Our target is an antibiotic biosynthesis monooxygenase from Pseudonocardiaceae, or possibly one domain of it. Its site runs from a helix, through a loop, into a strand.

Here is the target: MAVRMTLTMQVGTTDADEFITRCRPAADYAATVEGCLGQAITARDLADGVTEFVITSDWTDRESFHRFETSEEQDRVTAPLAALRRSARMELAEIGAQQ

And here is the starting nanobody, numbered sequentially: QVQLVESGGGSVQAGGSLRLSCAASGSGFILGVAGWYRQAPGKQRELVAAITGDGSTKYADFVKGRFTISRDNAKNTVYLQMNSLKPEDTAVYYCKAFISYIGELLVQKAYWGQGTQVTVSS

Backbone model:
């Protein structure tokens, strides 16, 4: 069953350009994994100088996502994001036989 | 509508070479990360090589320097040069590429080619 990861993160608006720059190596790594079906990043400014990023990625099954999420390379390419984000929330949902 | 068309497969003797090509047809898109995967009968599909839009490459361990992935962005084409071929390289080779249309930040979707057969005889 295909799954969608949705990751919602908040960063200071003055960090938003650097944050998206740090996201690219992670997005590139995900795209090299056979089970990745697609990705999207959107952003919106909130009050008090905060920018909210929503990242989605679609995967052929939970097992392909789990291998990706727990890989050493994923840990390495995402580590720089932690310095900029103030909060993070991740959801994983089945999306049926999509794509 | 984007389509990925593979070519360059065929039969060779062990030690031989083949060059695979994957051309993305259509217009109004950017070719992002692309790669080659292979599937032998009764086995799961596995990554062979991948290349990012800026040219960074990744190879499966079994490649051991025998294959080279490259891209020509002007032609929306990705290549796999396969040297020193072995019988265990026999498989259907599939091109996979992410296609982005003009958008805000990042929106991309993966497409697969139909596959091209590579057969290596001893």
């Amino acid at each position: 069953m295909a799954v969608r990861m949705t990751l919602t993160m908040q960063v200071g608006t003055t960090d938003a350009d650097e944050f998206i720059t740090r996201c690219r190596p992670a997005a590139d790594y995900a795209a090299t994994v056979e089970g990745c079906l697609g990705q999207a990043i959107t952003a919106r400014d909130l009050a008090d100088g905060v920018t909210e990023f929503v990242i989605t990625s679609d995967w052929t099954d939970r097992e392909s996502f789990h291998r990706f999420e727990t890989s050493e390379e994923q840990d390495r390419v995402t580590a720089p994001l932690a310095a900029l984000r103030r909060s993070a929330r991740m959801e994983l949902a089945e999306i049926g036989a999509q794509q | 509508q984007v389509q990925l068309v593979e070519s360059g497969g065929g039969s060779v003797q062990a030690g031989g070479s083949l060059r695979l090509s994957c051309a993305a047809s259509g217009s109004g898109f950017i070719l992002g990360v692309a790669g080659w995967y292979r599937q032998a009968p009764g086995k799961q599909r596995e990554l062979v090589a991948a290349i990012t839009g800026d040219g960074s490459t990744k190879y499966a361990d079994f490649v051991k320097g025998r294959f080279t992935i490259s891209r020509d962005n002007a032609k929306n084409t990705v290549y796999l040069q396969m040297n020193s071929l072995k019988p265990e390289d026999t498989a259907v080779y599939y091109c996979k590429a992410f296609i982005s249309y003009i958008g805000e930040l990042l929106v991309q979707k993966a497409y697969w080619g139909q596959g091209t057969q590579v057969t290596v005889s001893s």

The nanobody's CDR1 and CDR2 meet the target's helix at Asp28, Ala31 and Thr32. Its framework touches target Glu34 in the loop, and CDR3 pairs, backbone to backbone, with the strand from Leu37 to Ile41. Every structure and outcome here is a computer prediction, and none is measured. Each trial alters the nanobody and is compared with the parent, the best design so far.

We begin with histidine in place of Val33, in CDR1, which the calculation strongly disfavors. Valine packs against target Asp28 and Ala31; with histidine, no reliable complex emerges. The larger, polar ring probably fits poorly against the helix.

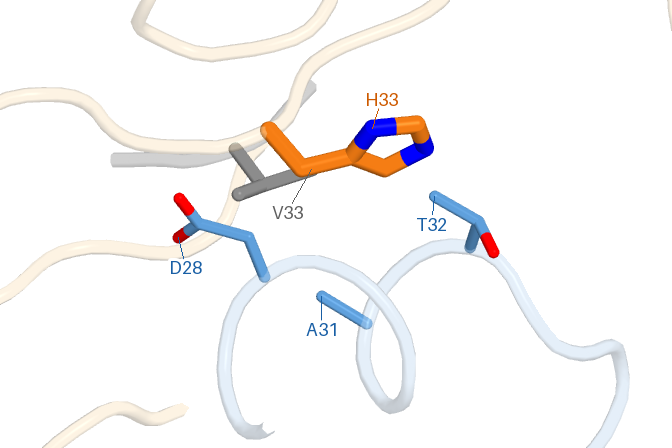
Histidine in place of Val33 near target Asp28, Ala31 and Thr32, with the old side chain gray, the new one orange and the target blue. Only one of the repeated predictions is pictured each time, with dashes for its possible hydrogen bonds; the text goes by what most predictions agree on, which may be fewer bonds.

Next, in CDR3, come asparagine in place of Phe98 and phenylalanine in place of Leu105. The pair comes out far behind in the prediction. The parent's Phe98 rests on target Ala31 and Cys36, and its Leu105 on Thr42. The variant's placement is uncertain, and either substitution could be responsible.

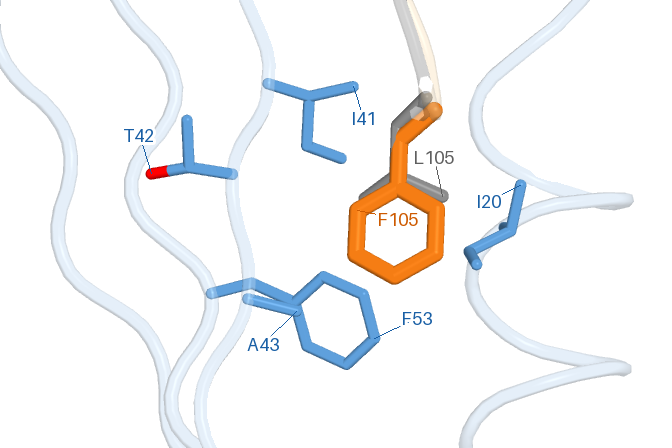
Phenylalanine in place of Leu105, with target Ile41, Thr42 and Ala43.

Asparagine in place of Phe98, now alone, is also heavily disfavored. This substitution is enough to leave the docking uncertain, presumably because a small polar amide cannot replace nonpolar packing on target Ala31 and Cys36.

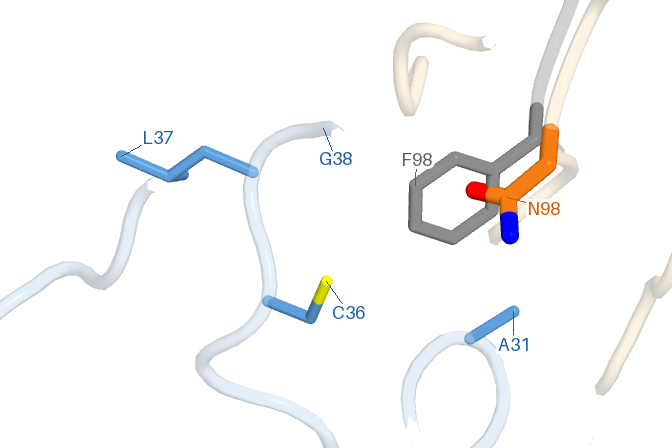
Asparagine in place of Phe98, with target Ala31, Cys36 and Gly38.

Tyrosine in place of Thr52, with isoleucine in place of Lys109, falls far behind. Thr52, in CDR2, sits against target Asp28, while Lys109 only grazes Leu37 and Gly38. Tyrosine may crowd the helix, but there is no dependable structure to confirm that.

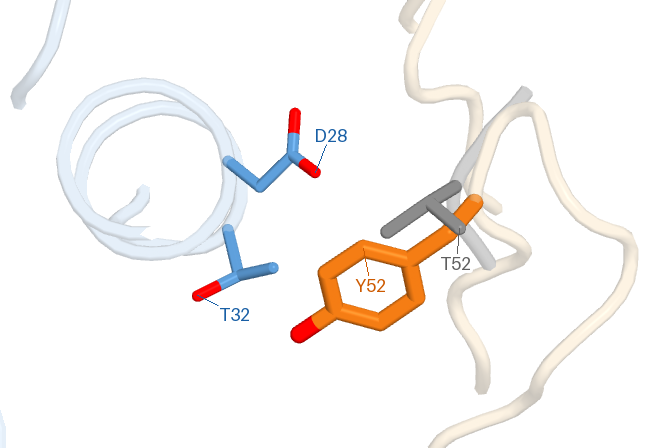
Tyrosine in place of Thr52, with target Asp28 and Thr32.

Now take leucine in place of Val33 and tryptophan in place of Val107. The calculation disfavors them by a wide margin and finds no convincing arrangement. Both add bulk, one at the target's helix, the other where valine brushes Gln39 and Ala40, so crowding at either is plausible.

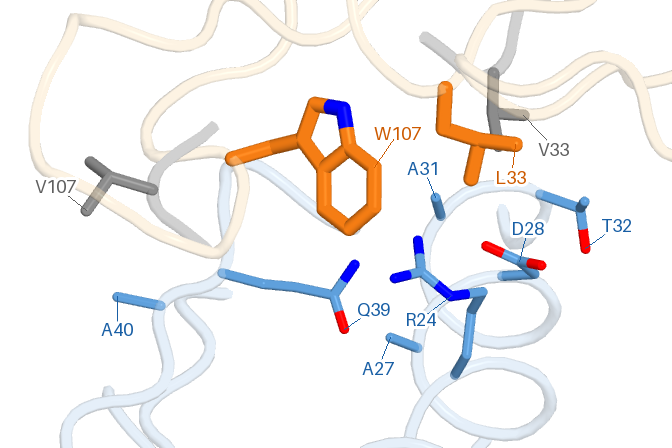
Leucine in place of Val33 and tryptophan in place of Val107, with target Asp28, Ala31, Gln39 and Ala40.

Isoleucine in place of Phe98, together with valine in place of Ala110, comes out behind, with an uncertain placement. The parent's Ala110 packs on target Leu37 and hydrogen-bonds to its backbone. Both new residues branch close to the main chain, which may be awkward here.

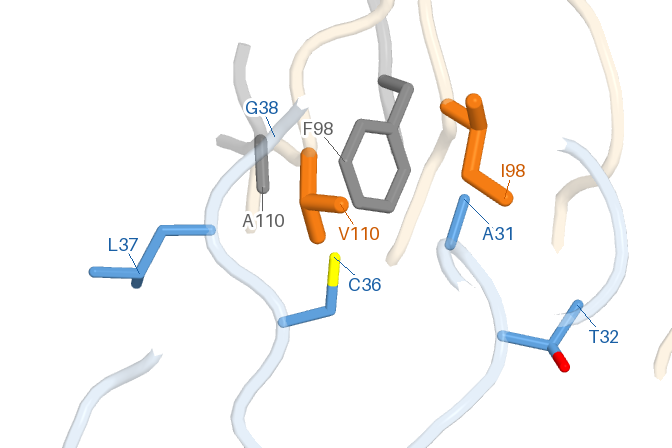
Isoleucine in place of Phe98 and valine in place of Ala110, with target Ala31, Cys36 and Leu37.

Aspartate in place of Tyr101, with threonine in place of Leu106, is favored. Neither residue at 101 touches the target steadily. Threonine, a good strand former, keeps leucine's backbone bond and packing with target Ile41. Binder Phe98 gains contact with Gly38, while Leu105 leaves Thr42 and Gln108 loses a hydrogen bond to Gln39. We cannot divide the credit, but both substitutions enter the parent.

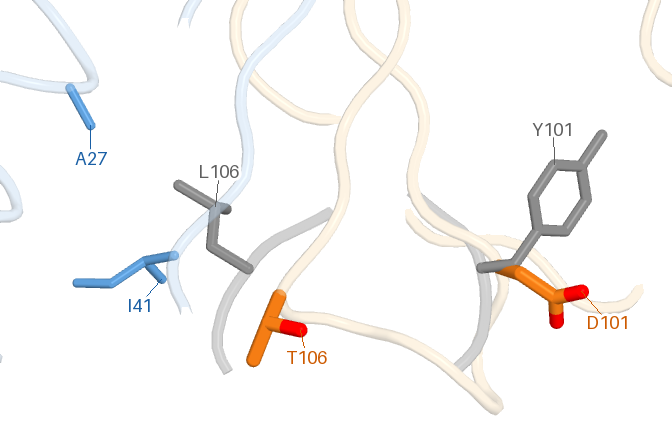
Threonine in place of Leu106 and aspartate in place of Tyr101, with target Ile41 and Ala27.

Proline in place of Leu105 comes out ahead and is carried forward too. Neither residue has a steady partner on the target, so contacts do not explain this. Proline may help hold CDR3 in a suitable shape.

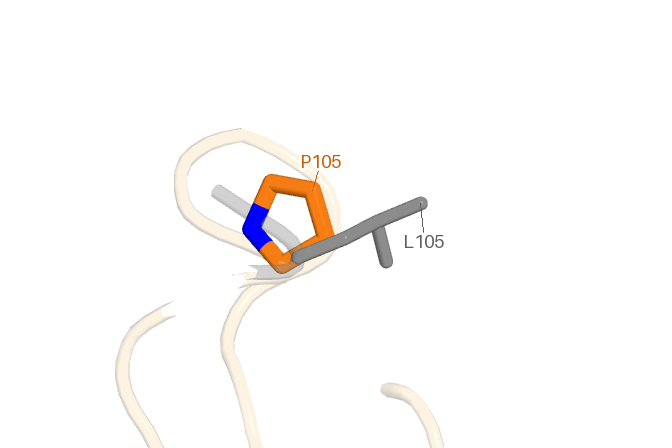
Proline in place of Leu105, with no target residue near enough to draw.

With serine in place of Lys58 and valine in place of Lys96, the design drops far behind. Lys58 by now only skims target Tyr29 and Thr32, but Lys96 hydrogen-bonds to the backbone of target Val33, Glu34 and Cys36. Neither replacement makes steady contact, and framework Arg45 and Trp112 lose their packing on Glu34. New hydrogen bonds from binder Tyr37 and Gln108 do not compensate. Losing Lys96 is the likelier cause, though it is not isolated.

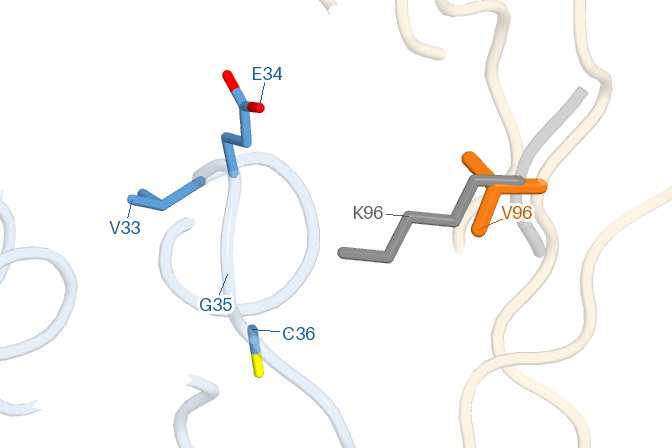
Valine in place of Lys96, with target Val33, Glu34 and Cys36.

The next trial puts arginine in place of Phe98 and glycine in place of Ala110, and is strongly disfavored. No trustworthy complex forms in the model. Arginine brings charge to a nonpolar patch, and glycine removes the methyl group beside target Leu37; either could be costly.

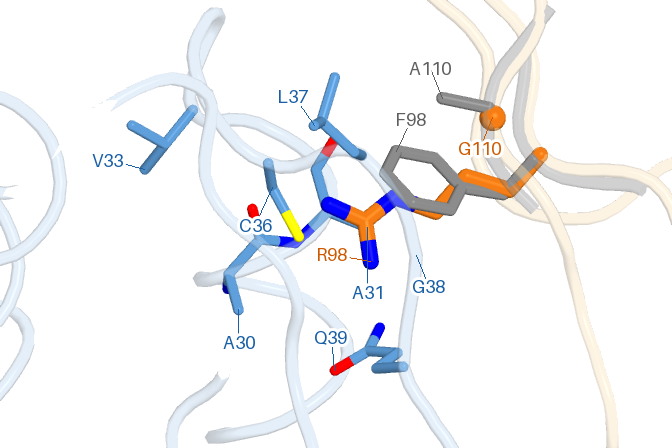
Arginine in place of Phe98 and glycine in place of Ala110, overlaid on the parent's pose, with target Ala31, Cys36 and Leu37.

Tyrosine in place of Phe98 comes out far behind, its docking unresolved. Only a hydroxyl has been added, which suggests that the patch formed by target Ala31, Cys36 and Gly38 has little room or little tolerance for a polar group.

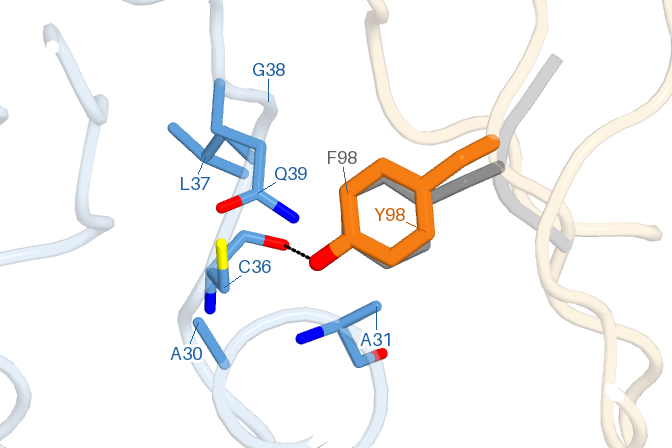
Tyrosine in place of Phe98, with target Ala31, Cys36 and Gly38.

The calculation sharply disfavors serine in place of Val33 combined with leucine in place of Gln108, and gives no firm placement. Serine offers the helix less nonpolar surface. Leucine could keep the backbone bond to target Gln39, but its side chain cannot hydrogen-bond. Their effects remain entangled.

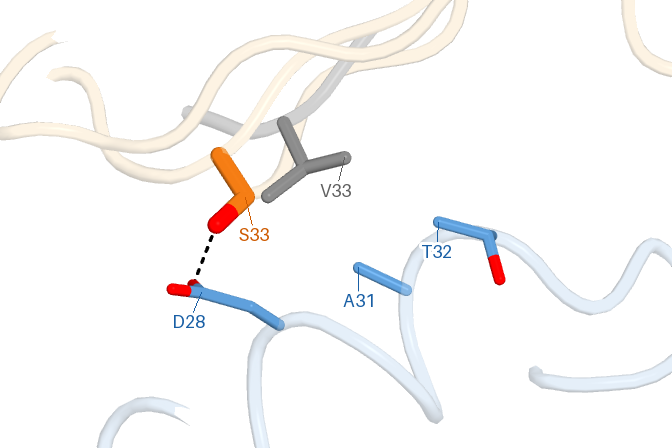
Serine in place of Val33, with target Asp28, Ala31 and Thr32.

Asparagine in place of Thr52, with proline in place of Phe98, lands far behind, also without a credible complex. The parent uses these positions against target Asp28 and the Ala31 patch. Proline would give up the ring's reach and might distort CDR3.

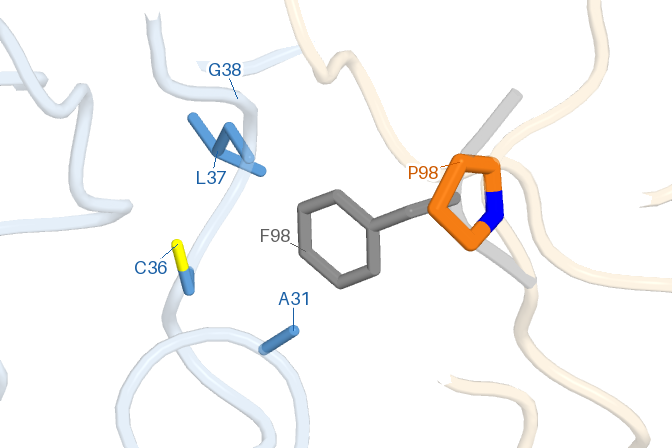
Proline in place of Phe98, overlaid on the parent's pose, with target Ala31, Cys36 and Gly38.

Glutamine in place of Thr106 and methionine in place of Lys109 come out about level, so the parent stays. Glutamine keeps the backbone pairing and packing with target Ile41, though it loses an additional hydrogen bond that threonine makes there. Methionine, like lysine, hardly reaches Leu37 and Gly38.

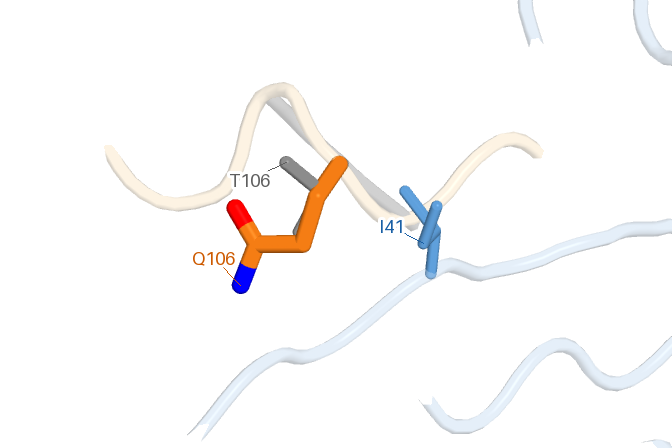
Glutamine in place of Thr106, with target Ile41.

Methionine in place of Phe98, with threonine in place of Lys109, is favored, and this becomes the parent. Methionine covers the same target Ala31, Cys36 and Gly38, perhaps because it is nonpolar and flexible. Threonine stays at the margin, while neighboring Gln108 regains its hydrogen bond to target Gln39 and packs against it. Either substitution could supply the gain.

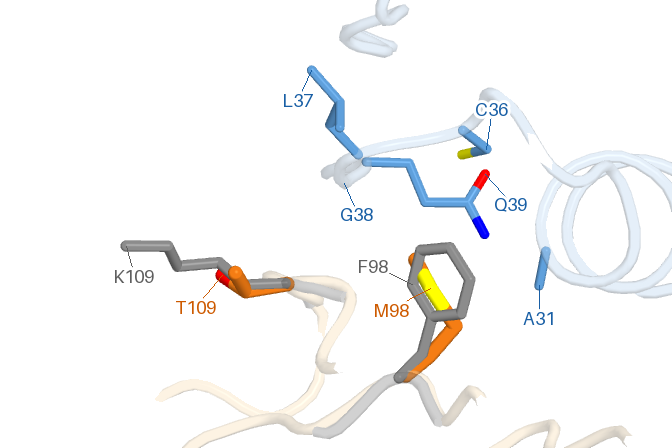
Methionine in place of Phe98 and threonine in place of Lys109, with target Ala31, Cys36, Gly38 and Gln39.

Proline in place of Val33 comes out behind. It keeps contact with target Ala31 but loses Asp28, suggesting that valine's shape suits this stretch of helix better.

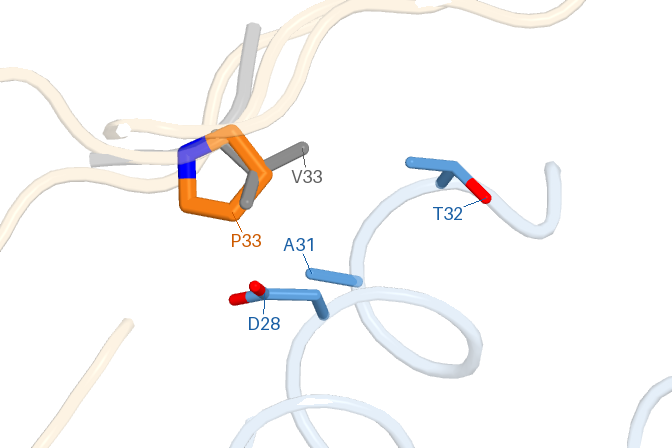
Proline in place of Val33, with target Asp28, Ala31 and Thr32.

Histidine in place of Ala50, with isoleucine in place of Lys96, is heavily disfavored and cannot be placed with confidence. Histidine may be too large where alanine meets target Thr32, and isoleucine cannot reproduce lysine's hydrogen bonds to the target's loop.

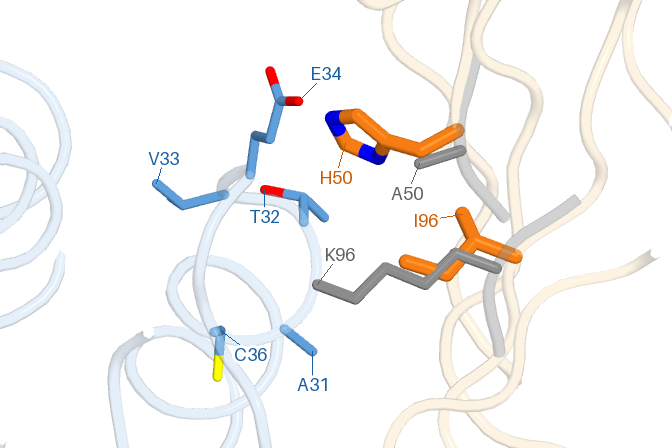
Isoleucine in place of Lys96 and histidine in place of Ala50, with target Thr32, Val33 and Cys36.

The best design therefore carries Met98, Asp101, Pro105, Thr106 and Thr109. It comes out far ahead of the start in the prediction, with a confidently modelled interface.

Its sequence is: QVQLVESGGGSVQAGGSLRLSCAASGSGFILGVAGWYRQAPGKQRELVAAITGDGSTKYADFVKGRFTISRDNAKNTVYLQMNSLKPEDTAVYYCKAMISDIGEPTVQTAYWGQGTQVTVSS

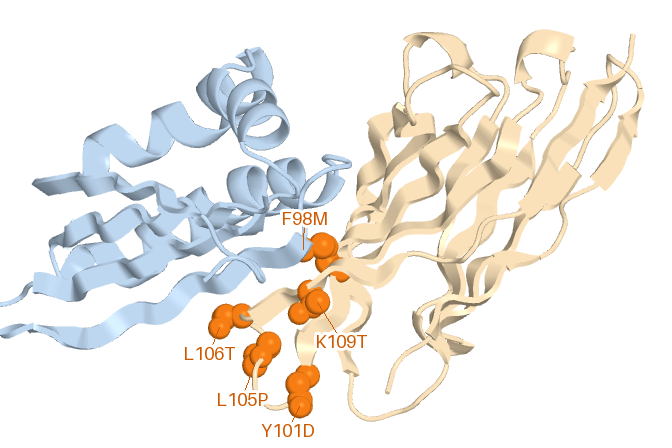
The final complex, with the target pale blue, the nanobody pale orange and the substituted side chains as orange spheres.

So what does this target want? Against its helix, the predictions favor compact binder residues: Val33, Ala50 and Thr52. At its loop, they favor binder Lys96 donating hydrogen bonds to the backbone, while framework Tyr37, Arg45 and Trp112 surround target Glu34, the arginine forming a salt bridge. Over target Ala31, Cys36 and Gly38, they favor methionine or phenylalanine at binder position 98.

Along the strand, the favored design pairs its Thr106, Gln108 and Ala110 with target Ile41, Gln39 and Leu37, and has proline just before, at 105. Binder positions 106 and 109 tolerate some variety. The predictions argue against polar groups at 98, against replacing the valine at 33 and, on the weaker evidence of paired substitutions, against adding bulk at the helix or giving up Lys96.